Researcher: The target is a Roadblock/LAMTOR2 domain-containing protein from Parachela.

Target sequence: MAEELKRSIQEVMKATPGVRGVVIGDRDGVPILRVHDETVPETAFRPGFLSSVGFATDQASKLGHGKARHIISIHERHQMIHFQMDPLILTVIADADANTGILLSLDKELSDVMEAVRIAVQ

Starting nanobody, numbered sequentially along the chain: QVQLVESGGGLVQAGGSLRLSCAASGFTFSNYAMHWYRQAPGKEREWVAAIEARSGKAHYADSVKGRFTISRDNAKNTVYLQMNSLKPEDTAVYYCNVLILEGGEIVDDYWGQGTQVTVSA

Predicted complex (target, then binder):
């Protein structure tokens, strides 16, 4: 029941308008920790989708602009930001109209959580 | 059942040292990273240090780097925090923690009851 880590994530979500979910996964897209409300589709947790994000990040890094730091996808109902935090991927799921600029700070806001997870899986 | 028991806290003057211990039981200790956290009065619990299961590599919060050393003894199922050059800002209840994984997912977290460290000016 990893309640202290989940509580830390929930506090960041409450402080950030429009955030509906946070998923931390490994390089293969397997979810390690997730906190979300009922509006997040179950497909957001599929390992095949999450592993595709890693591949997309690798391909984007070959475009001559340096290493890609994150991928943003904006859809009809949601937007998602996938932060590459090797060996982890931090995925933030938010309302489509949430402020993307504010969402881009969440890797820093969750850095202590991400470090705890990174060490736990080593 | 998983149990974590911290010891070694106390009152110490600034510049002094303490060594904390955390005795673990109820899981295969050598398979898991171990963490130290602390919570000062009126503040959120903050991460202090961790030691990896396999490599034994240590990790530290910036506020304690160079002053604190985490180590483990797998034969005794015990993790240690050696705290040197203590400052009044280090005053807190110190907790050890383990995250239990199943199938690659974190399924539980366990905490000790904590040990008080008080650093006088």
């Amino acid at each position: 029941m990893a309640e202290e880590l989940k509580r830390s994530i929930q506090e960041v979500m409450k402080a950030t308008p429009g955030v509906r979910g946070v998923v931390i996964g490994d390089r293969d897209g397997v979810p390690i920790l997730r906190v979300h409300d009922e509006t997040v589709p179950e497909t957001a947790f599929r390992p095949g989708f999450l592993s595709s994000v890693g591949f997309a990040t690798d391909q984007a890094s070959k475009l001559g602009h340096g290493k890609a730091r994150h991928i943003i996808s904006i859809h009809e109902r949601h937007q998602m930001i996938h932060f590459q935090m090797d060996p982890l991927i931090l995925t933030v799921i938010a309302d489509a109209d949430a402020n993307t600029g504010i969402l881009l700070s969440l890797d820093k806001e969750l850095s202590d959580v991400m470090e705890a997870v990174r060490i736990a899986v080593q | 059942q998983v149990q974590l028991v911290e010891s070694g806290g106390g009152l110490v003057q600034a510049g002094g040292s303490l060594r904390l211990s955390c005795a673990a039981s109820g899981f295969t200790f050598s398979n898991y990273a171990m963490h130290w956290y602390r919570q000062a009065p009126g503040k959120e619990r903050e991460w202090v240090a961790a030691i990896e299961a396999r490599s034994g590599k240590a990790h530290y919060a910036d506020s304690v780097k160079g002053r604190f050393t985490i180590s483990r003894d797998n034969a005794k199922n015990t993790v240690y925090l050696q705290m040197n050059s203590l400052k009044p800002e280090d005053t807190a209840v110190y907790y050890c923690n383990v995250l239990i994984l199943e199938g690659g997912e974190i399924v539980d977290d366990y905490w000790g009851q904590g040990t008080q460290v008080t650093v006088s000016a």

Modeller: Every structure and effect on binding here is a model's prediction, with no experiment behind it.

Researcher: The first step makes V107T and D109Q in the binder's CDR3. V107 shares a backbone hydrogen bond with target M1, while D109 touches target A2 and hydrogen-bonds to the backbone of E3 and E4. What happens?

Modeller: The pair is expected to enhance affinity and becomes the working design. T107 only brushes target M1 and A2, while Q109 keeps the A2 contact and bonds to M1, backbone to backbone. Binder R45 gains a salt bridge with target E4. Removing a negative charge beside two glutamates may help, though neither mutation is isolated.

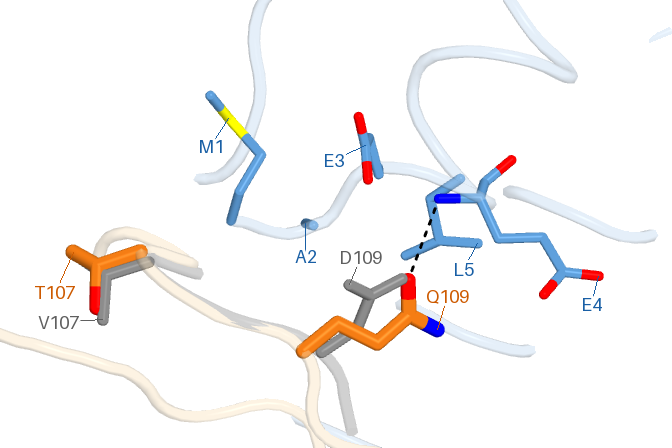
D109Q and V107T near target M1 to L5, with old side chains gray, new ones orange and target residues blue. These views use one predicted model apiece and draw its polar contacts as dashes; the discussion ignores those that don't recur across predictions.

Researcher: Next come G104T and T107I in CDR3. G104 grazes target P31 and I32, and T107 grazes M1 and A2.

Modeller: Together they are predicted to be strongly deleterious, and no reliable binding arrangement emerges. Such light contacts explain little, but the loop may need glycine's backbone freedom.

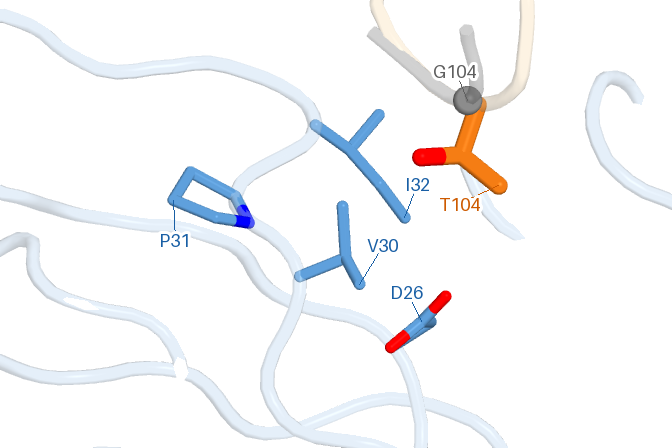
G104T beside target D26, V30, P31 and I32.

Researcher: What about A33D with L99I? A33 in CDR1 rests against target I119, and L99 in CDR3 against target L5 and A120.

Modeller: That variant is far inferior by the score, with its placement uncertain. Pressing a charged aspartate against an isoleucine could be costly, since it must shed water without gaining a polar partner. The pairing leaves each mutation's share open.

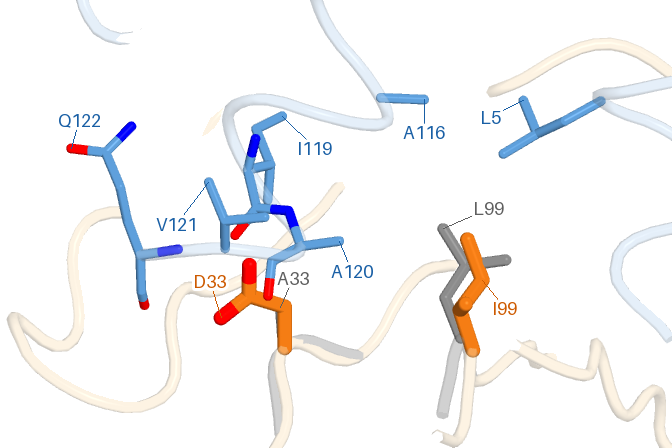
L99I and A33D laid onto the earlier pose, near target L5, A116 and I119 to Q122.

Researcher: Now E52A and I106Y. E52 in CDR2 touches target Q122. I106 in CDR3 contacts target I32 and V117 and shares a backbone hydrogen bond with I32.

Modeller: Expect a sharp reduction in affinity; the model cannot settle on a complex. Tyrosine may be too bulky to sit where the loop meets the target's strand, and alanine may give up useful contact.

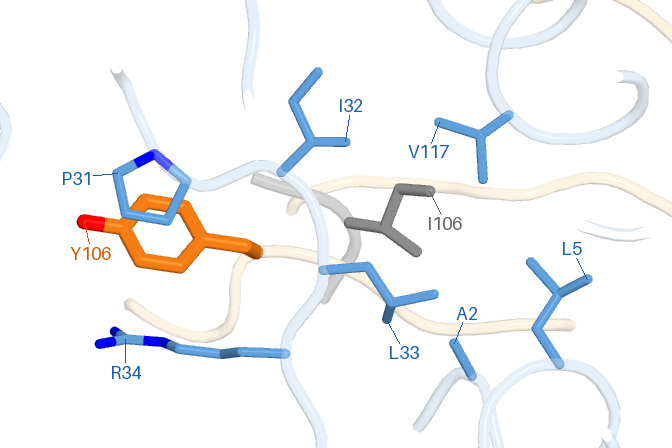
I106Y overlaid on the earlier pose, among target A2, L5, P31 to R34 and V117.

Researcher: And A50L with L101I? A50 in CDR2 lies against target I119, and L101 in CDR3 against target A120.

Modeller: These are predicted to destabilize the complex severely, leaving no dependable structure. Both stay hydrophobic, so shape is the likelier problem: leucine needs more room than alanine, and isoleucine branches closer to the backbone than leucine.

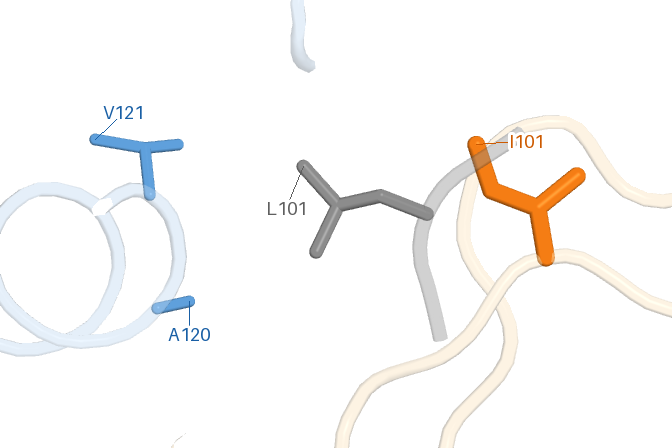
L101I placed on the earlier pose, next to target A120 and V121.

Researcher: The next step puts K57E and H59V into CDR2. K57 has no lasting contact with the target, and H59 touches target I119.

Modeller: This is far superior by the score and is the new working design. E57 forms a salt bridge with target R118, and both E57 and V59 contact I119. In the binder's framework, Y37 now meets target E4, and E44 forms a salt bridge with target R7. Binder H35 loses its I119 contact, and R45 its bridge to E4. An acid probably suits the nearby arginine better than lysine does, and valine offers I119 a nonpolar neighbour, but their contributions cannot be separated.

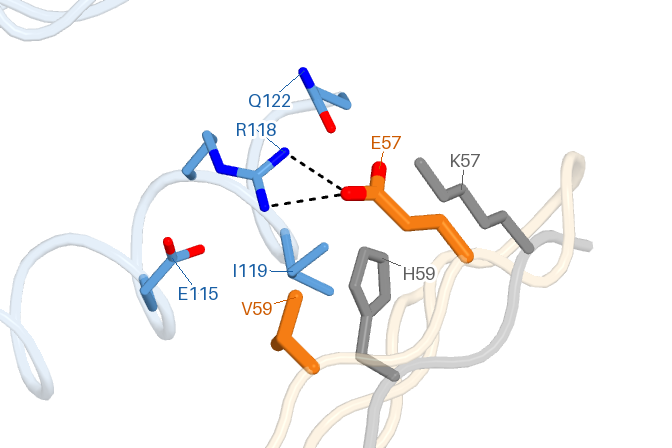
H59V and K57E facing target E115, R118, I119 and Q122.

Researcher: Suppose I106Y comes with E105K. Binder E105 now only skims target P31, I32 and R34, while I106 still holds I32 and V117.

Modeller: Affinity is expected to fall steeply, and the docking is unreliable. Lysine could repel target R34. Tyrosine at 106 has now fared poorly with two different partners, which suggests crowding without proving it.

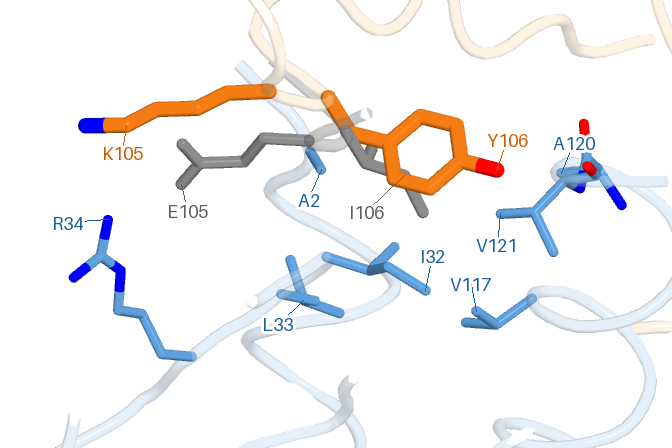
I106Y and E105K laid onto the earlier pose, near target A2, I32 to R34, V117, A120 and V121.

Researcher: What does A33N do alone, replacing the methyl group that touches target I119?

Modeller: It is predicted to be highly deleterious, with no trustworthy complex. Here one mutation is responsible. Asparagine is uncharged, so the trouble at this position seems to extend beyond charge to size or polarity.

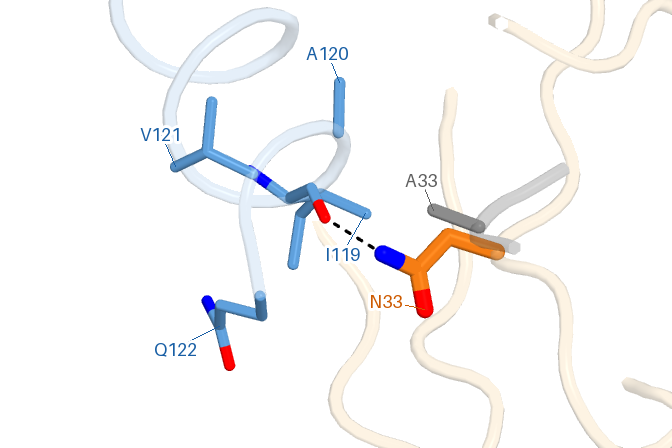
A33N beside target I119, A120, V121 and Q122.

Researcher: And L99S alone? The binder's leucine sits against target L5 and A120.

Modeller: The prediction is a heavily destabilized complex whose geometry is unclear. Small, polar serine probably leaves a gap where a hydrophobic side chain bridges two target helices.

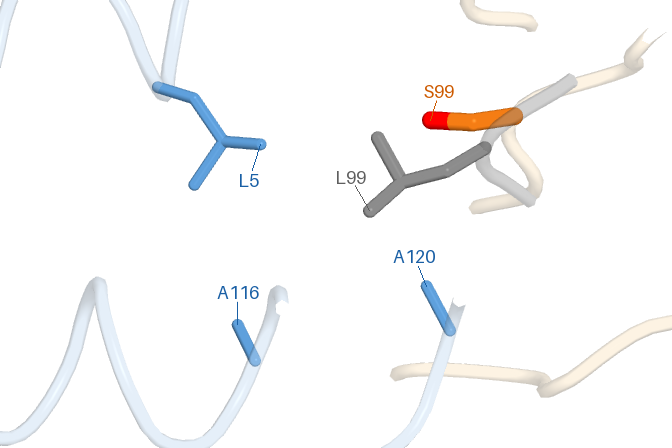
L99S overlaid on the earlier pose, near target L5, A116 and A120.

Researcher: Consider A33L with V59Y. Both A33 and V59 of the binder currently touch target I119.

Modeller: The result is much inferior by the score, and the binder finds no convincing position. Both side chains grow and may crowd I119. Aspartate, asparagine and leucine all outsize alanine, so limited room at 33 would fit each case, although tyrosine could also be to blame here.

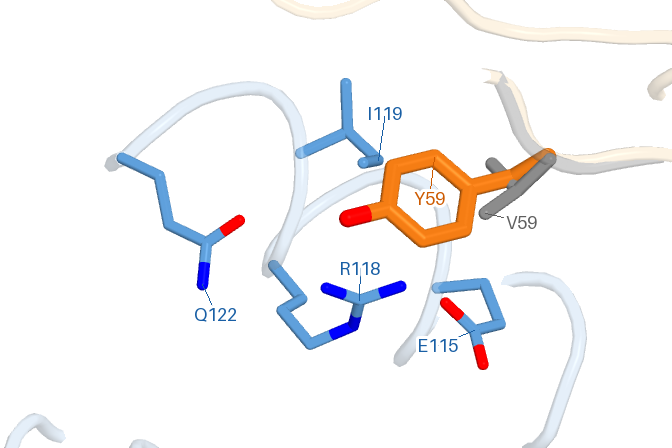
V59Y placed on the earlier pose, by target E115, R118, I119 and Q122.

Researcher: How about E52Y? In the working design, E52 touches target I119 and Q122.

Modeller: It is expected to reduce affinity greatly. Y52 keeps both contacts, but binder H35 shifts from target A116 to I119, Y37 loses target E4, and E44 loses its close packing with target R7. The ring may nudge the whole binder out of place, though its own contacts do not explain the drop.

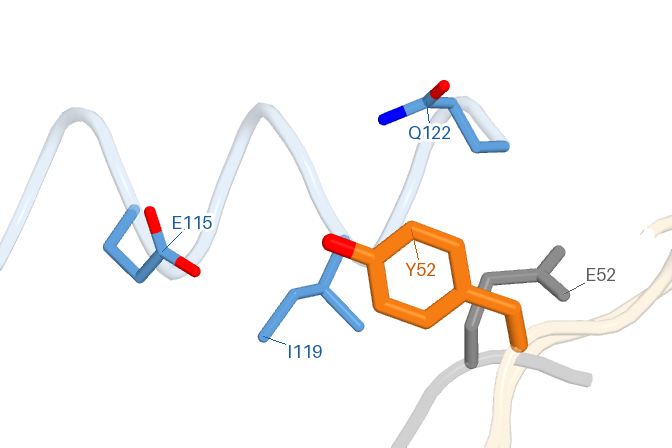
E52Y near target E115, I119 and Q122.

Researcher: Next are L99F and T107A. L99 contacts target L5 and A120, and T107 now shares a backbone hydrogen bond with target M1.

Modeller: The combination is predicted to be markedly deleterious. A107 preserves the backbone bond, and F99 keeps both contacts and adds target A2, but binder L101 loses target A120. Phenylalanine may gain its extra reach by displacing a neighbour, although an effect of T107A cannot be excluded.

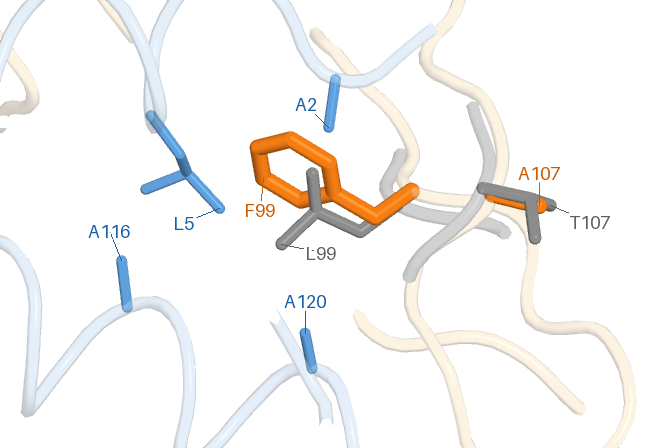
L99F and T107A with target A2, L5, A116 and A120.

Researcher: What of A50F and G104A? Binder A50 meets target I119, and G104 lightly touches P31 and I32.

Modeller: They are predicted to destabilize the complex greatly, and no credible arrangement appears. As with the earlier leucine at 50 and threonine at 104, crowding or lost loop flexibility could be responsible. Neither position has been changed alone.

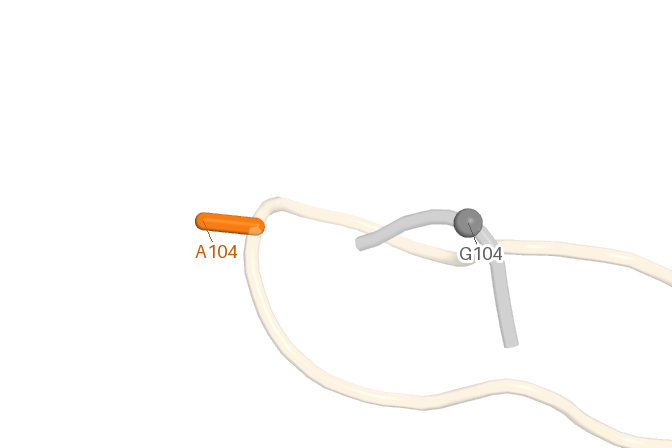
G104A laid onto the earlier pose, with no target residue close enough to draw.

Researcher: Then E52P with D108V. E52 touches target I119 and Q122, and D108 in CDR3 hydrogen-bonds to the backbone of target M1.

Modeller: By the score this is far inferior, and where it would sit is uncertain. Proline could distort CDR2, and valine's side chain cannot make the aspartate's hydrogen bond.

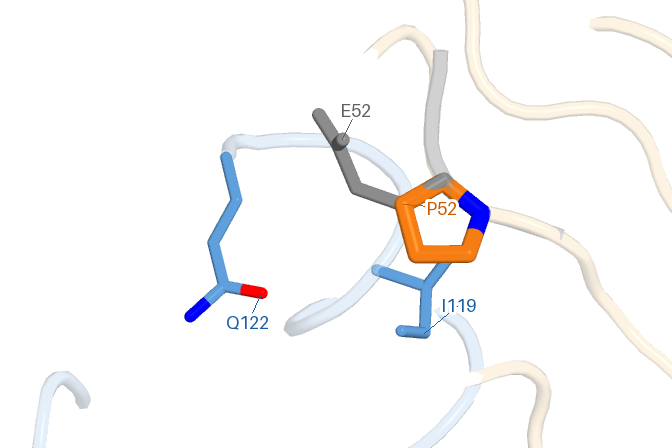
E52P overlaid on the earlier pose, beside target I119 and Q122.

Researcher: What about L99I by itself, at the contact with target L5 and A120?

Modeller: It is predicted to be beneficial and joins the working design. I99 keeps both contacts, and binder I106 and Q109 now reach target L5 too. Isoleucine has the same volume but branches differently, which may let its neighbours close in. This points to A33D as the likely problem in their earlier pairing, though the design has changed since then.

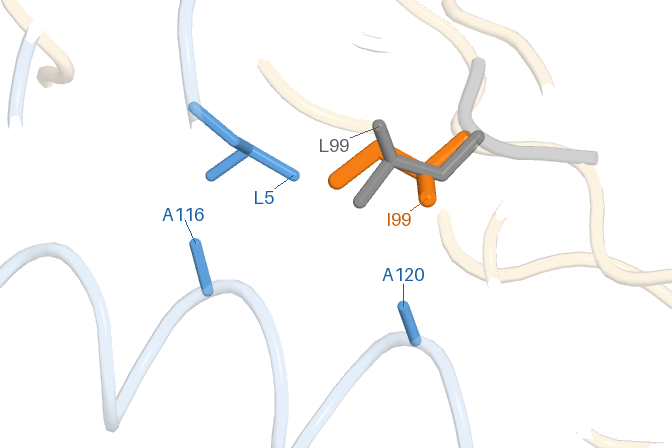
L99I among target L5, A116 and A120.

Researcher: Which design is best overall?

Modeller: The one carrying K57E, H59V, L99I, V107T and D109Q. It is far superior to the start by the score, and its interface is predicted with confidence.

Final sequence: QVQLVESGGGLVQAGGSLRLSCAASGFTFSNYAMHWYRQAPGKEREWVAAIEARSGEAVYADSVKGRFTISRDNAKNTVYLQMNSLKPEDTAVYYCNVIILEGGEITDQYWGQGTQVTVSA

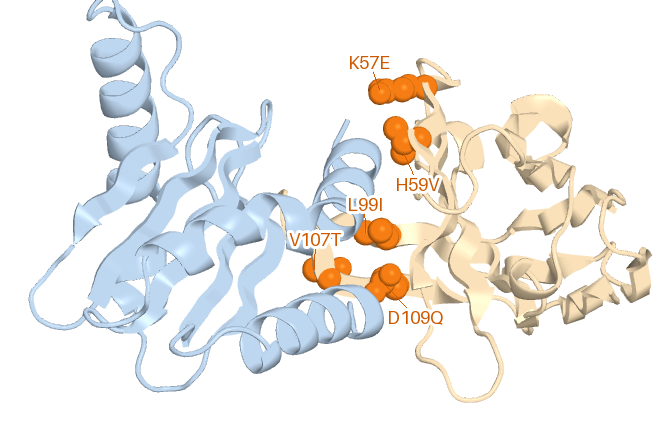
The whole final complex, with the target pale blue, the binder pale orange and side chains that differ from the start as orange spheres.

Researcher: So what does this target want from a binder?

Modeller: The predictions favor a close hydrophobic fit with charged partners at its edges. Target I119 is ringed by binder A33, A50, V59, E52 and E57; the first three appear to need small, nonpolar side chains. Target L5, I32, V117, A120 and V121 are covered by aliphatic I99, L101 and I106, with isoleucine preferred to leucine at 99.

Around that core, the favored design sets binder E57 against target R118 and E44 against R7, while framework W47 covers target D112, E115 and A116. CDR3 hydrogen-bonds to the backbone of target I32 and, through T107, D108 and neutral Q109, to that of the target's N-terminus.

The clearest things to avoid are asparagine at 33, serine at 99 and tyrosine at 52. Paired mutations also argue, less directly, against added bulk at 33, 50, 59, 99 and 106, lysine at 105, and replacing G104 or D108.